The target is a ribbon-helix-helix CopG domain-containing protein from Actinomycetes.

Target sequence: MSSTERTSERPAVADRVNVALIAEAVEALGKLQERTGLKKVDLVNRALLVYEFVDAELRAGNQVVLRDPEGRDQLVKIFL

Starting nanobody, numbered sequentially along the chain: QVQLVESGGGLVQPGRSLRLSCAASGYSFRGAPLAWYRQAPGKQRELVASILIDIIEVYADSVKGRFTISRDNGKNTVYLQMNSLKPEDTAVYYCNVDRTDYWGQGTQVTVSS

In silico complex, binder last:
Amino acid sequence: MSSTERTSERPAVADRVNVALIAEAVEALGKLQERTGLKKVDLVNRALLVYEFVDAELRAGNQVVLRDPEGRDQLVKIFL
Amino acid sequence: QVQLVESGGGLVQPGRSLRLSCAASGYSFRGAPLAWYRQAPGKQRELVASILIDIIEVYADSVKGRFTISRDNGKNTVYLQMNSLKPEDTAVYYCNVDRTDYWGQGTQVTVSS
Repeated sequence: MSSTERTSERPAVADRVNVALIAEAVEALGKLQERTGLKKVDLVNRALLVYEFVDAELRAGNQVVLRDPEGRDQLVKIFL
Repeated sequence: QVQLVESGGGLVQPGRSLRLSCAASGYSFRGAPLAWYRQAPGKQRELVASILIDIIEVYADSVKGRFTISRDNGKNTVYLQMNSLKPEDTAVYYCNVDRTDYWGQGTQVTVSS
């Protein structure tokens, strides 16, 4: 068994959009690129999937909670 | 060179309200995460509330529904509205900008009969 082929994980393009970003979004994008090394297109696609997940959970009546390393809960209010 | 000045604390009875303010100089709040922390005697400083971006606020479970964080970028000021105060809210309250190590003197809040 000499090698295992790795398939591409990047999905095929299904649509393209042209958007104007506000300054805060540009700053967030820059921070994410620095932290992750991902391209802008990958970050935007991931951001939409995360947004849709959170939106669905909140509409279902769930809460978003951050639990710190000491086990204390912090309730997150998101105004979607 | 960043200066943070907290104000608005005081001695109040349980159930009352206070509004804390934090003015910054040498640093613009625009785009930065803003937070309030508190430290009771003998305890570690803990997060009370933060604004991460315009649409995301985070609250300690113990203060949710009672405290509201807000900001005024034009005045370079962050606020903490504290309603239905309890003795357990007694602490020195500090603001923080952009998760830096810069801390002001804080403002004392004492809730006691």

All structures and binding outcomes here are computed, not measured.

## Variant 1: Val58→Ile

The binder's Val58, in CDR2, rests against target strand residues Leu66, Gln74 and Val76. All told, the Val58→Ile variant is predicted to bind about as well, and the starting design remains the running best. Isoleucine touches Gln74 and Val76 but not Leu66, so its extra carbon seems to buy nothing.

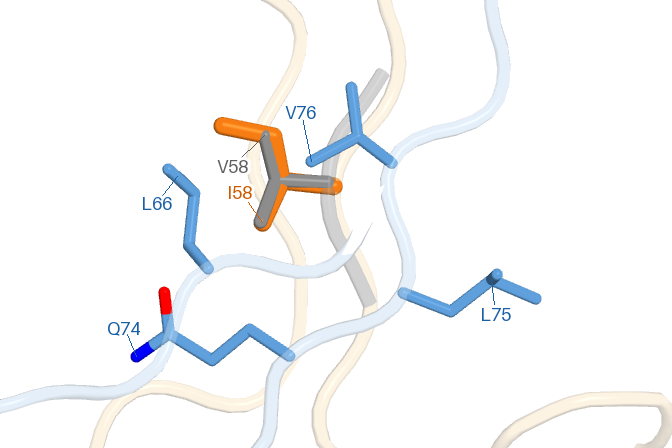
Val58→Ile, with the old side chain gray, the new one orange, and target Leu66, Gln74, Leu75 and Val76 blue. Throughout, dashed lines are the polar contacts of just the one model drawn; the text counts only contacts that most of the models share.

## Variant 2: Ile53→Trp

Ile53, also in CDR2, makes no steady target contact. When Ile53→Trp is modeled, the complex is stabilized, and this becomes the running best. The indole reaches Glu24 on a target helix, which probably outweighs the packing lost between binder Ile55 and target Phe79.

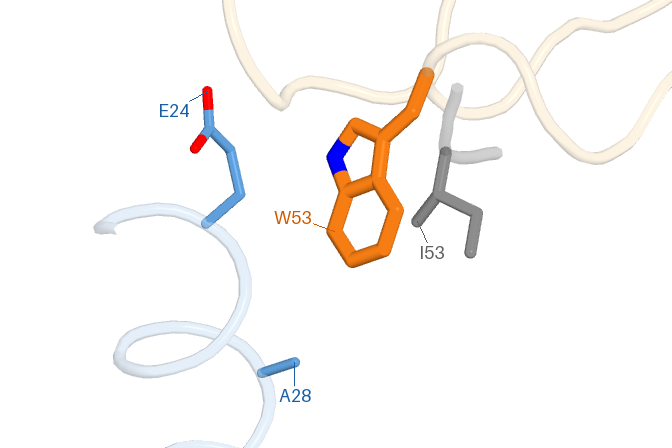
Ile53→Trp beside target Glu24 and Ala28.

## Variant 3: Ile55→Pro, Glu57→Phe

In CDR2, Ile55 and Glu57 form backbone hydrogen bonds with target Phe79 and Lys77 respectively, and Glu57 also leans on Phe79. As a variant of the running best, this pair is a weaker predicted binder. No reliable pose emerges, but proline lacks an amide hydrogen and may disrupt the backbone pairing. The phenylalanine could also contribute.

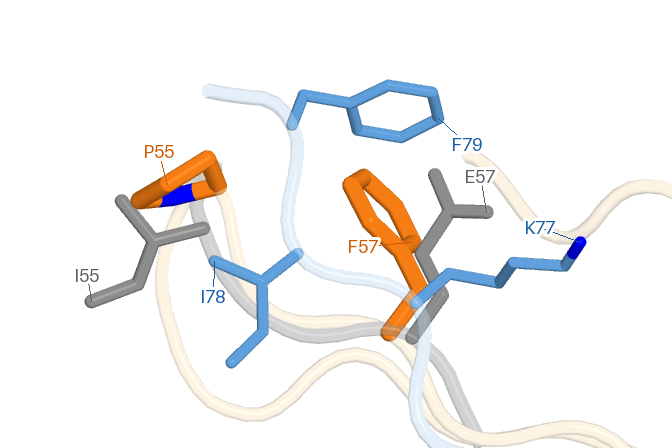
Glu57→Phe and Ile55→Pro with target Lys77, Ile78 and Phe79.

## Variant 4: Ser28→Asn, Trp53→Ile, Ile55→Pro

Ser28 in CDR1 has no steady partner, Trp53 touches target Glu24, and Ile55 pairs with target Phe79. With these mutations in place, the binder is expected to bind far worse. Its placement is uncertain. Removing the helpful tryptophan plausibly compounds any trouble from the proline.

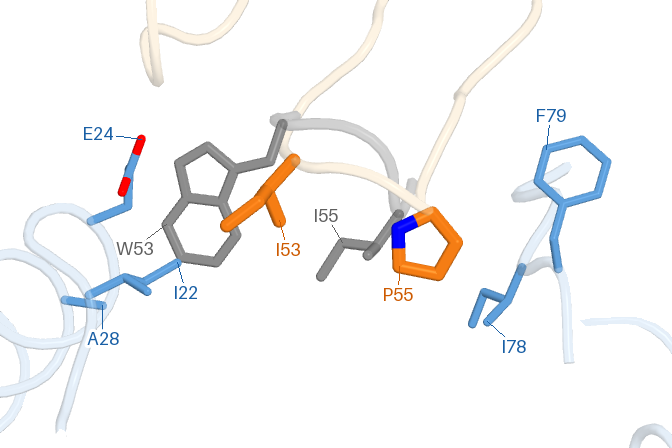
Ile55→Pro and Trp53→Ile near target Glu24, Ala28 and Phe79.

## Variant 5: Asp54→Glu, Ile55→Val, Ile56→Pro

Flanking Ile55 in CDR2, Asp54 grazes target Phe79, while Ile56 brushes target Val76, Lys77 and Phe79. Modeling the three mutations suggests much poorer binding, with no dependable pose. Proline may distort the segment that pairs with the target strand, though its effect is not isolated.

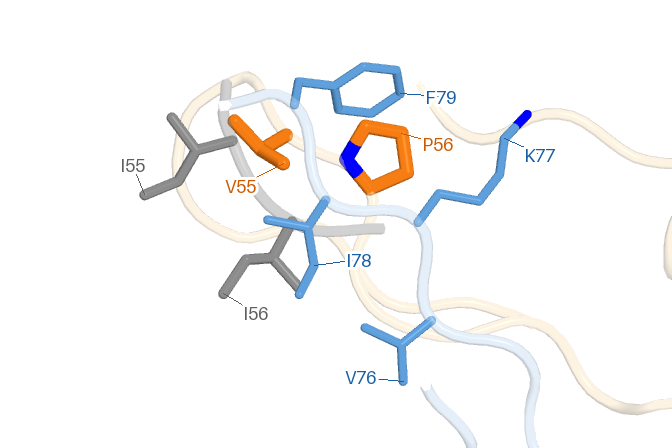
Ile56→Pro and Ile55→Val, laid onto the earlier design's pose beside target Val76 through Phe79.

## Variant 6: Ile56→Thr

Here Ile56, with its light contacts along the target strand, changes alone. Relative to the running best, predicted binding deteriorates sharply, and the binder cannot be placed reliably. Threonine keeps the β-branch but is smaller and polar, so hydrophobic bulk may matter more here than the sparse contacts suggest.

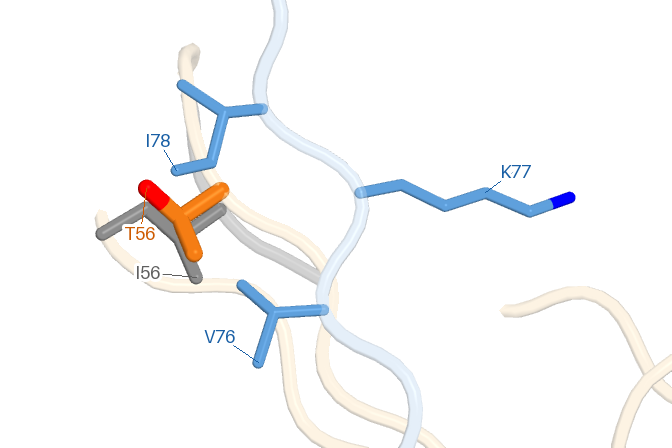
Ile56→Thr with target Val76, Lys77 and Ile78.

## Variant 7: Glu57→Ile, Val58→Met, Tyr59→Leu

Glu57 and Tyr59 of CDR2 pair with the backbone of target Lys77 and Leu75. Tyr59 also lies against Lys77, and Val58 meets target Leu66, Gln74 and Val76. Overall, this variant is predicted to bind much more weakly. Without a trustworthy pose, one can only suspect that replacing three consecutive side chains unsettles the paired strand.

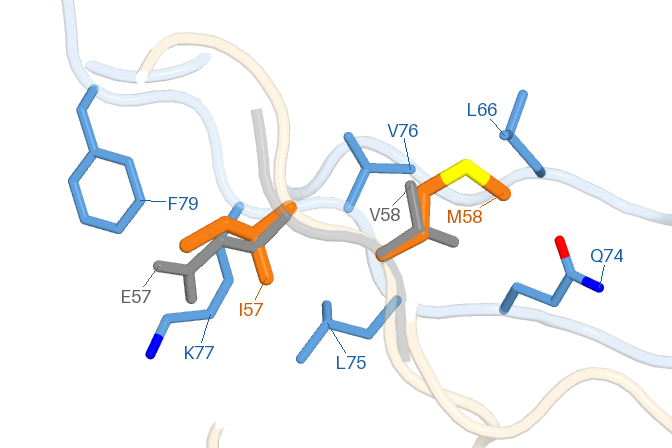
Val58→Met and Glu57→Ile, laid onto the earlier design's pose near target Leu66, Gln74, Val76, Lys77 and Phe79.

## Variant 8: Asp54→Ser, Tyr59→Glu

Asp54 only skims target Phe79, while Tyr59 engages target Leu75 and Lys77. When both mutations are modeled, the complex is stabilized, and both are carried forward.

Ser54 hydrogen-bonds to target Glu24 through its backbone and side chain, where aspartate would presumably be repelled. Glu59 keeps the backbone pairing, packs against Leu75 and Lys77, and adds a salt bridge to that lysine. Binder Trp53 spreads onto target Glu27 and Ala28, and framework Leu47 meets target Gln74, though Val58 loses target Val76. Better charge matching at either site could explain the gain.

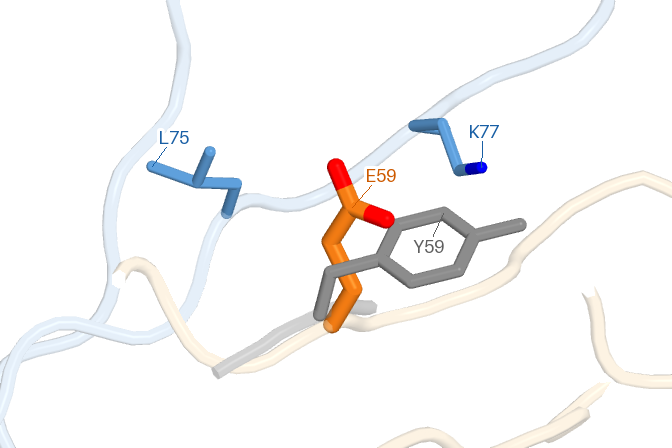
Tyr59→Glu with target Leu75 and Lys77.

## Variant 9: Ser54→Gly

Ser54 now holds target Glu24 through hydrogen bonds. As a variant of the running best, Ser54→Gly is a weaker binder in the model. Glycine makes no steady contact, and the salt bridge from Glu59 to target Lys77 disappears. Binder Asp98 and Arg99 also approach like charges, target Glu27 and Arg35. The serine probably helps position the whole loop.

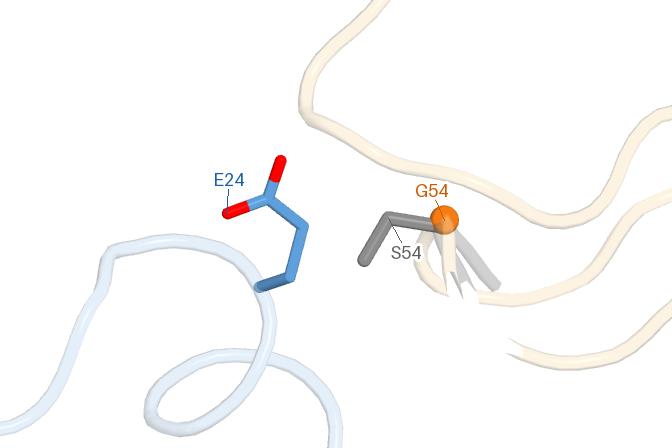
Ser54→Gly beside target Glu24.

## Variant 10: Ile56→Lys

Ile56 has only glancing contact with target Val76 and Lys77. With lysine in place, the binder is expected to bind far worse. No convincing pose is found. A positive charge may be unwelcome near Lys77, but since neutral threonine also fares badly, losing isoleucine is the simpler explanation.

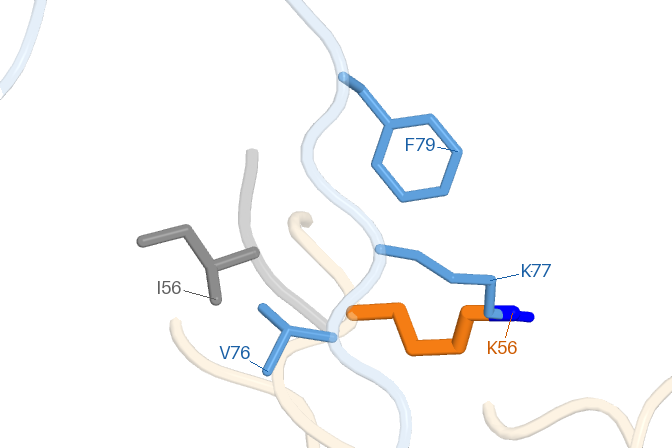
Ile56→Lys, laid onto the earlier design's pose with target Val76, Lys77 and Phe79.

## Variant 11: Gly31→Asn, Ser54→Tyr, Ile55→Val

Gly31 in CDR1 just reaches target Glu27, Ser54 bonds to target Glu24, and Ile55 both pairs and packs with target Phe79. The calculation suggests much poorer binding for this combination. Asn31 and Tyr54 touch Glu24, and Tyr54 also meets target Ile22, but the serine's hydrogen bonds are gone and Val55 keeps only its backbone bond. The added packing apparently cannot compensate.

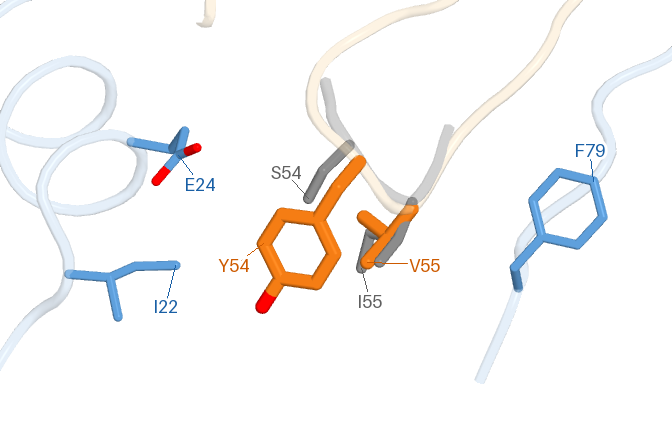
Ile55→Val and Ser54→Tyr with target Ile22, Glu24 and Phe79.

## Variant 12: Gly31→Phe, Val58→Ile, Thr100→Leu

Gly31 grazes target Glu27, Val58 rests on target Gln74, and Thr100 in CDR3 has no steady contact. Relative to the running best, predicted binding improves, and all three mutations are kept.

Phe31 lies on the target helix across Ala23, Glu24 and Glu27. Ile58 still touches Gln74, and Leu100 finds no steady partner. The ring's new packing is the likeliest source of the gain, especially as Val58→Ile alone is about neutral in the starting design, but no variant isolates it.

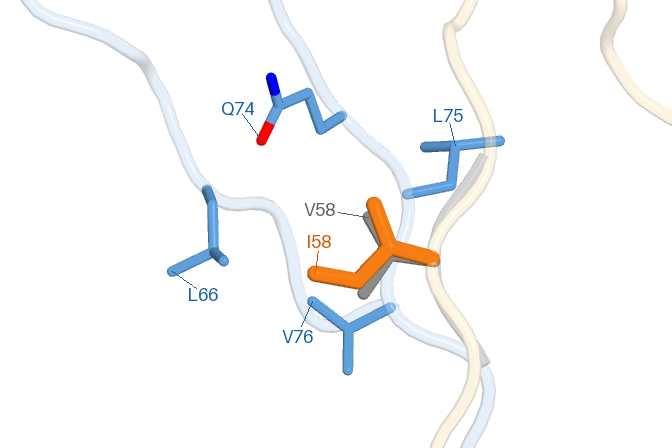
Val58→Ile with target Leu66, Gln74, Leu75 and Val76.

## Variant 13: Glu59→Leu

Glu59 pairs with target Leu75, packs against it and Lys77, and forms the salt bridge. All told, the Glu59→Leu variant is predicted to bind more weakly. Leucine preserves the backbone bond and Lys77 packing but loses the charge pair and Leu75 packing, which argues that the carboxylate contributes.

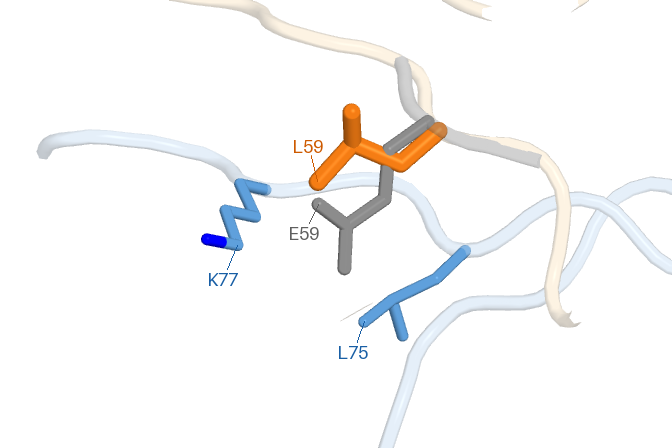
Glu59→Leu beside target Leu75 and Lys77.

## Variant 14: Trp53→Tyr, Ile56→Val, Glu57→Ile

Trp53 now covers target Glu24, Glu27, Ala28 and Lys31. Ile56 skims the target strand, and Glu57 engages target Lys77 and Phe79. When these mutations are modeled, the complex is strongly destabilized.

Tyr53 reaches only Glu24 and Ala28, while Val56 remains peripheral and Ile57 keeps the glutamate's contacts. Binder Ile55 and Glu59 lose their packing against target Phe79 and Leu75. Reduced helix coverage and a looser strand may both contribute.

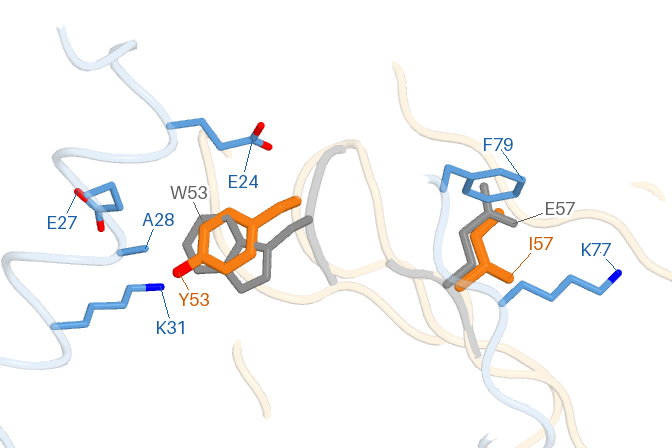
Trp53→Tyr and Glu57→Ile with target Glu24, Glu27, Ala28, Lys31, Lys77 and Phe79.

## Variant 15: Glu57→Asp, Ile58→Leu

Glu57 contacts target Lys77 and Phe79, and Ile58 sits on target Gln74. Set against the running best, this variant is a far weaker predicted binder. Asp57 keeps the same contacts, Leu58 shifts to target Leu66 and Val76, and framework Lys64 loses target Leu75. These modest changes do not explain so large a drop.

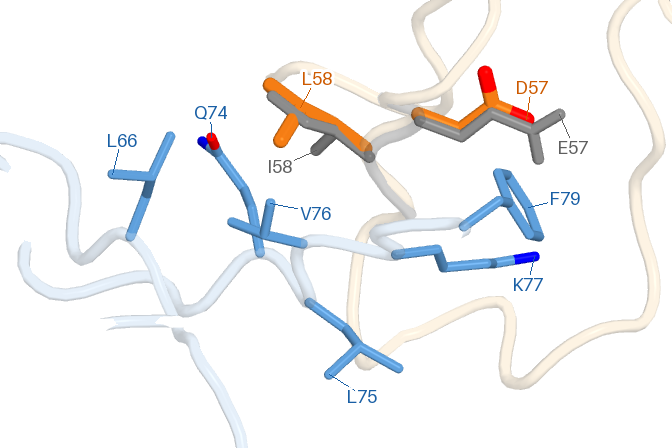
Glu57→Asp and Ile58→Leu near target Leu66, Gln74, Val76, Lys77 and Phe79.

## Variant 16: Glu57→Trp, Ile58→Gln

The same two binder residues, facing target Gln74, Lys77 and Phe79, change again. With tryptophan and glutamine in place, binding is expected to be far worse. The pose is unresolved. Bulk at 57 or loss of a strand-favoring, β-branched residue at 58 could be responsible.

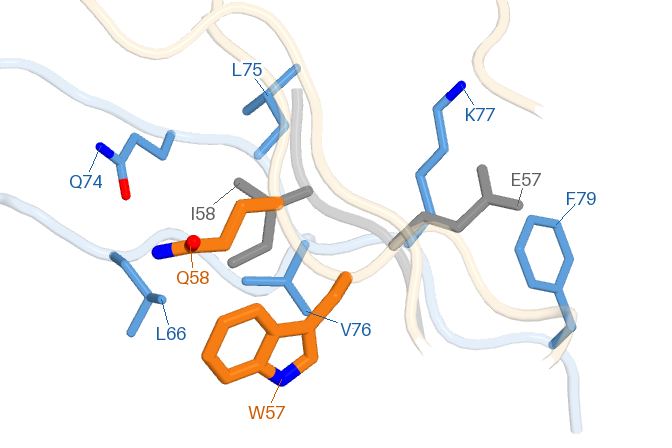
Glu57→Trp and Ile58→Gln, laid onto the earlier design's pose near target Leu66, Gln74, Lys77 and Phe79.

## Variant 17: Ile56→Tyr

Ile56 still lightly brushes target Val76, Lys77 and Phe79. Modeling Ile56→Tyr suggests much poorer binding, without a credible pose. Since small polar, charged and aromatic replacements all fare badly, isoleucine may support the shape of CDR2. Its target contacts alone do not account for this sensitivity.

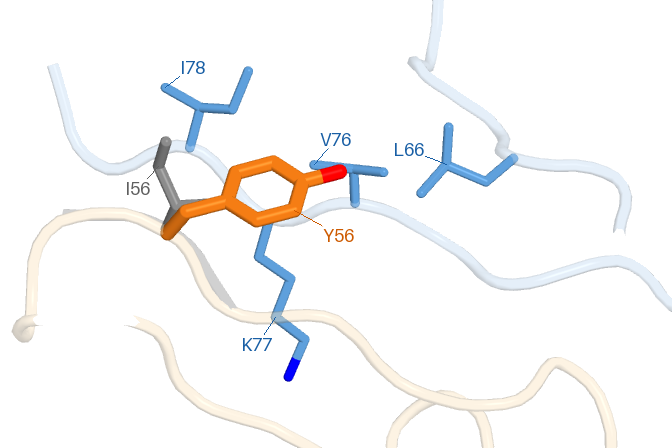
Ile56→Tyr, laid onto the earlier design's pose with target Leu66, Val76, Lys77 and Ile78.

## What the predictions favor

The overall best is variant 12, carrying Gly31→Phe, Ile53→Trp, Asp54→Ser, Val58→Ile, Tyr59→Glu and Thr100→Leu. It is predicted to bind far better than the starting design, with moderate confidence in the modeled interface.

Final sequence: QVQLVESGGGLVQPGRSLRLSCAASGYSFRFAPLAWYRQAPGKQRELVASILWSIIEIEADSVKGRFTISRDNGKNTVYLQMNSLKPEDTAVYYCNVDRLDYWGQGTQVTVSS

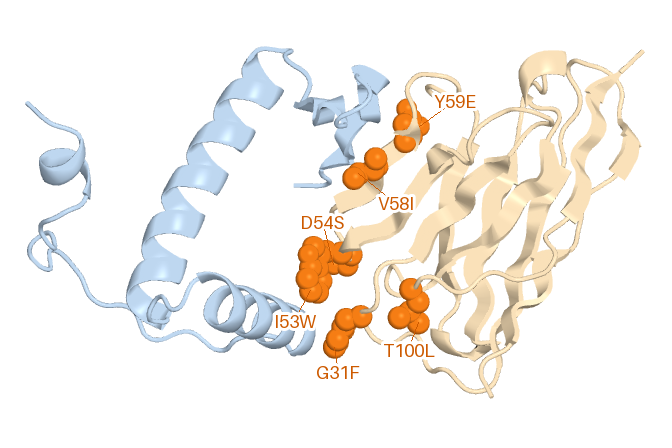
The final complex, with the target pale blue, the binder pale orange, and side chains that differ from the start as orange spheres.

The predictions favor a binder that pairs with the target's strand and covers the neighboring helix. Binder positions 55, 57, 59 and 61 form backbone hydrogen bonds with target Phe79, Lys77, Leu75 and Asp73. Along this stretch, the preferred side chains are isoleucine at 56, valine or isoleucine at 58, and glutamate at 59 opposite target Lys77. Ile55 and Glu57 are safest retained, although they are only ever changed alongside other residues.

Against the helix, the models favor tryptophan at 53, a small hydrogen-bond donor such as serine at 54 for target Glu24, and probably an aromatic ring at 31. They argue against proline in the pairing segment, giving up the Glu24 hydrogen bonds or the Lys77 salt bridge, and replacing binder Ile56, however little of the target it appears to touch.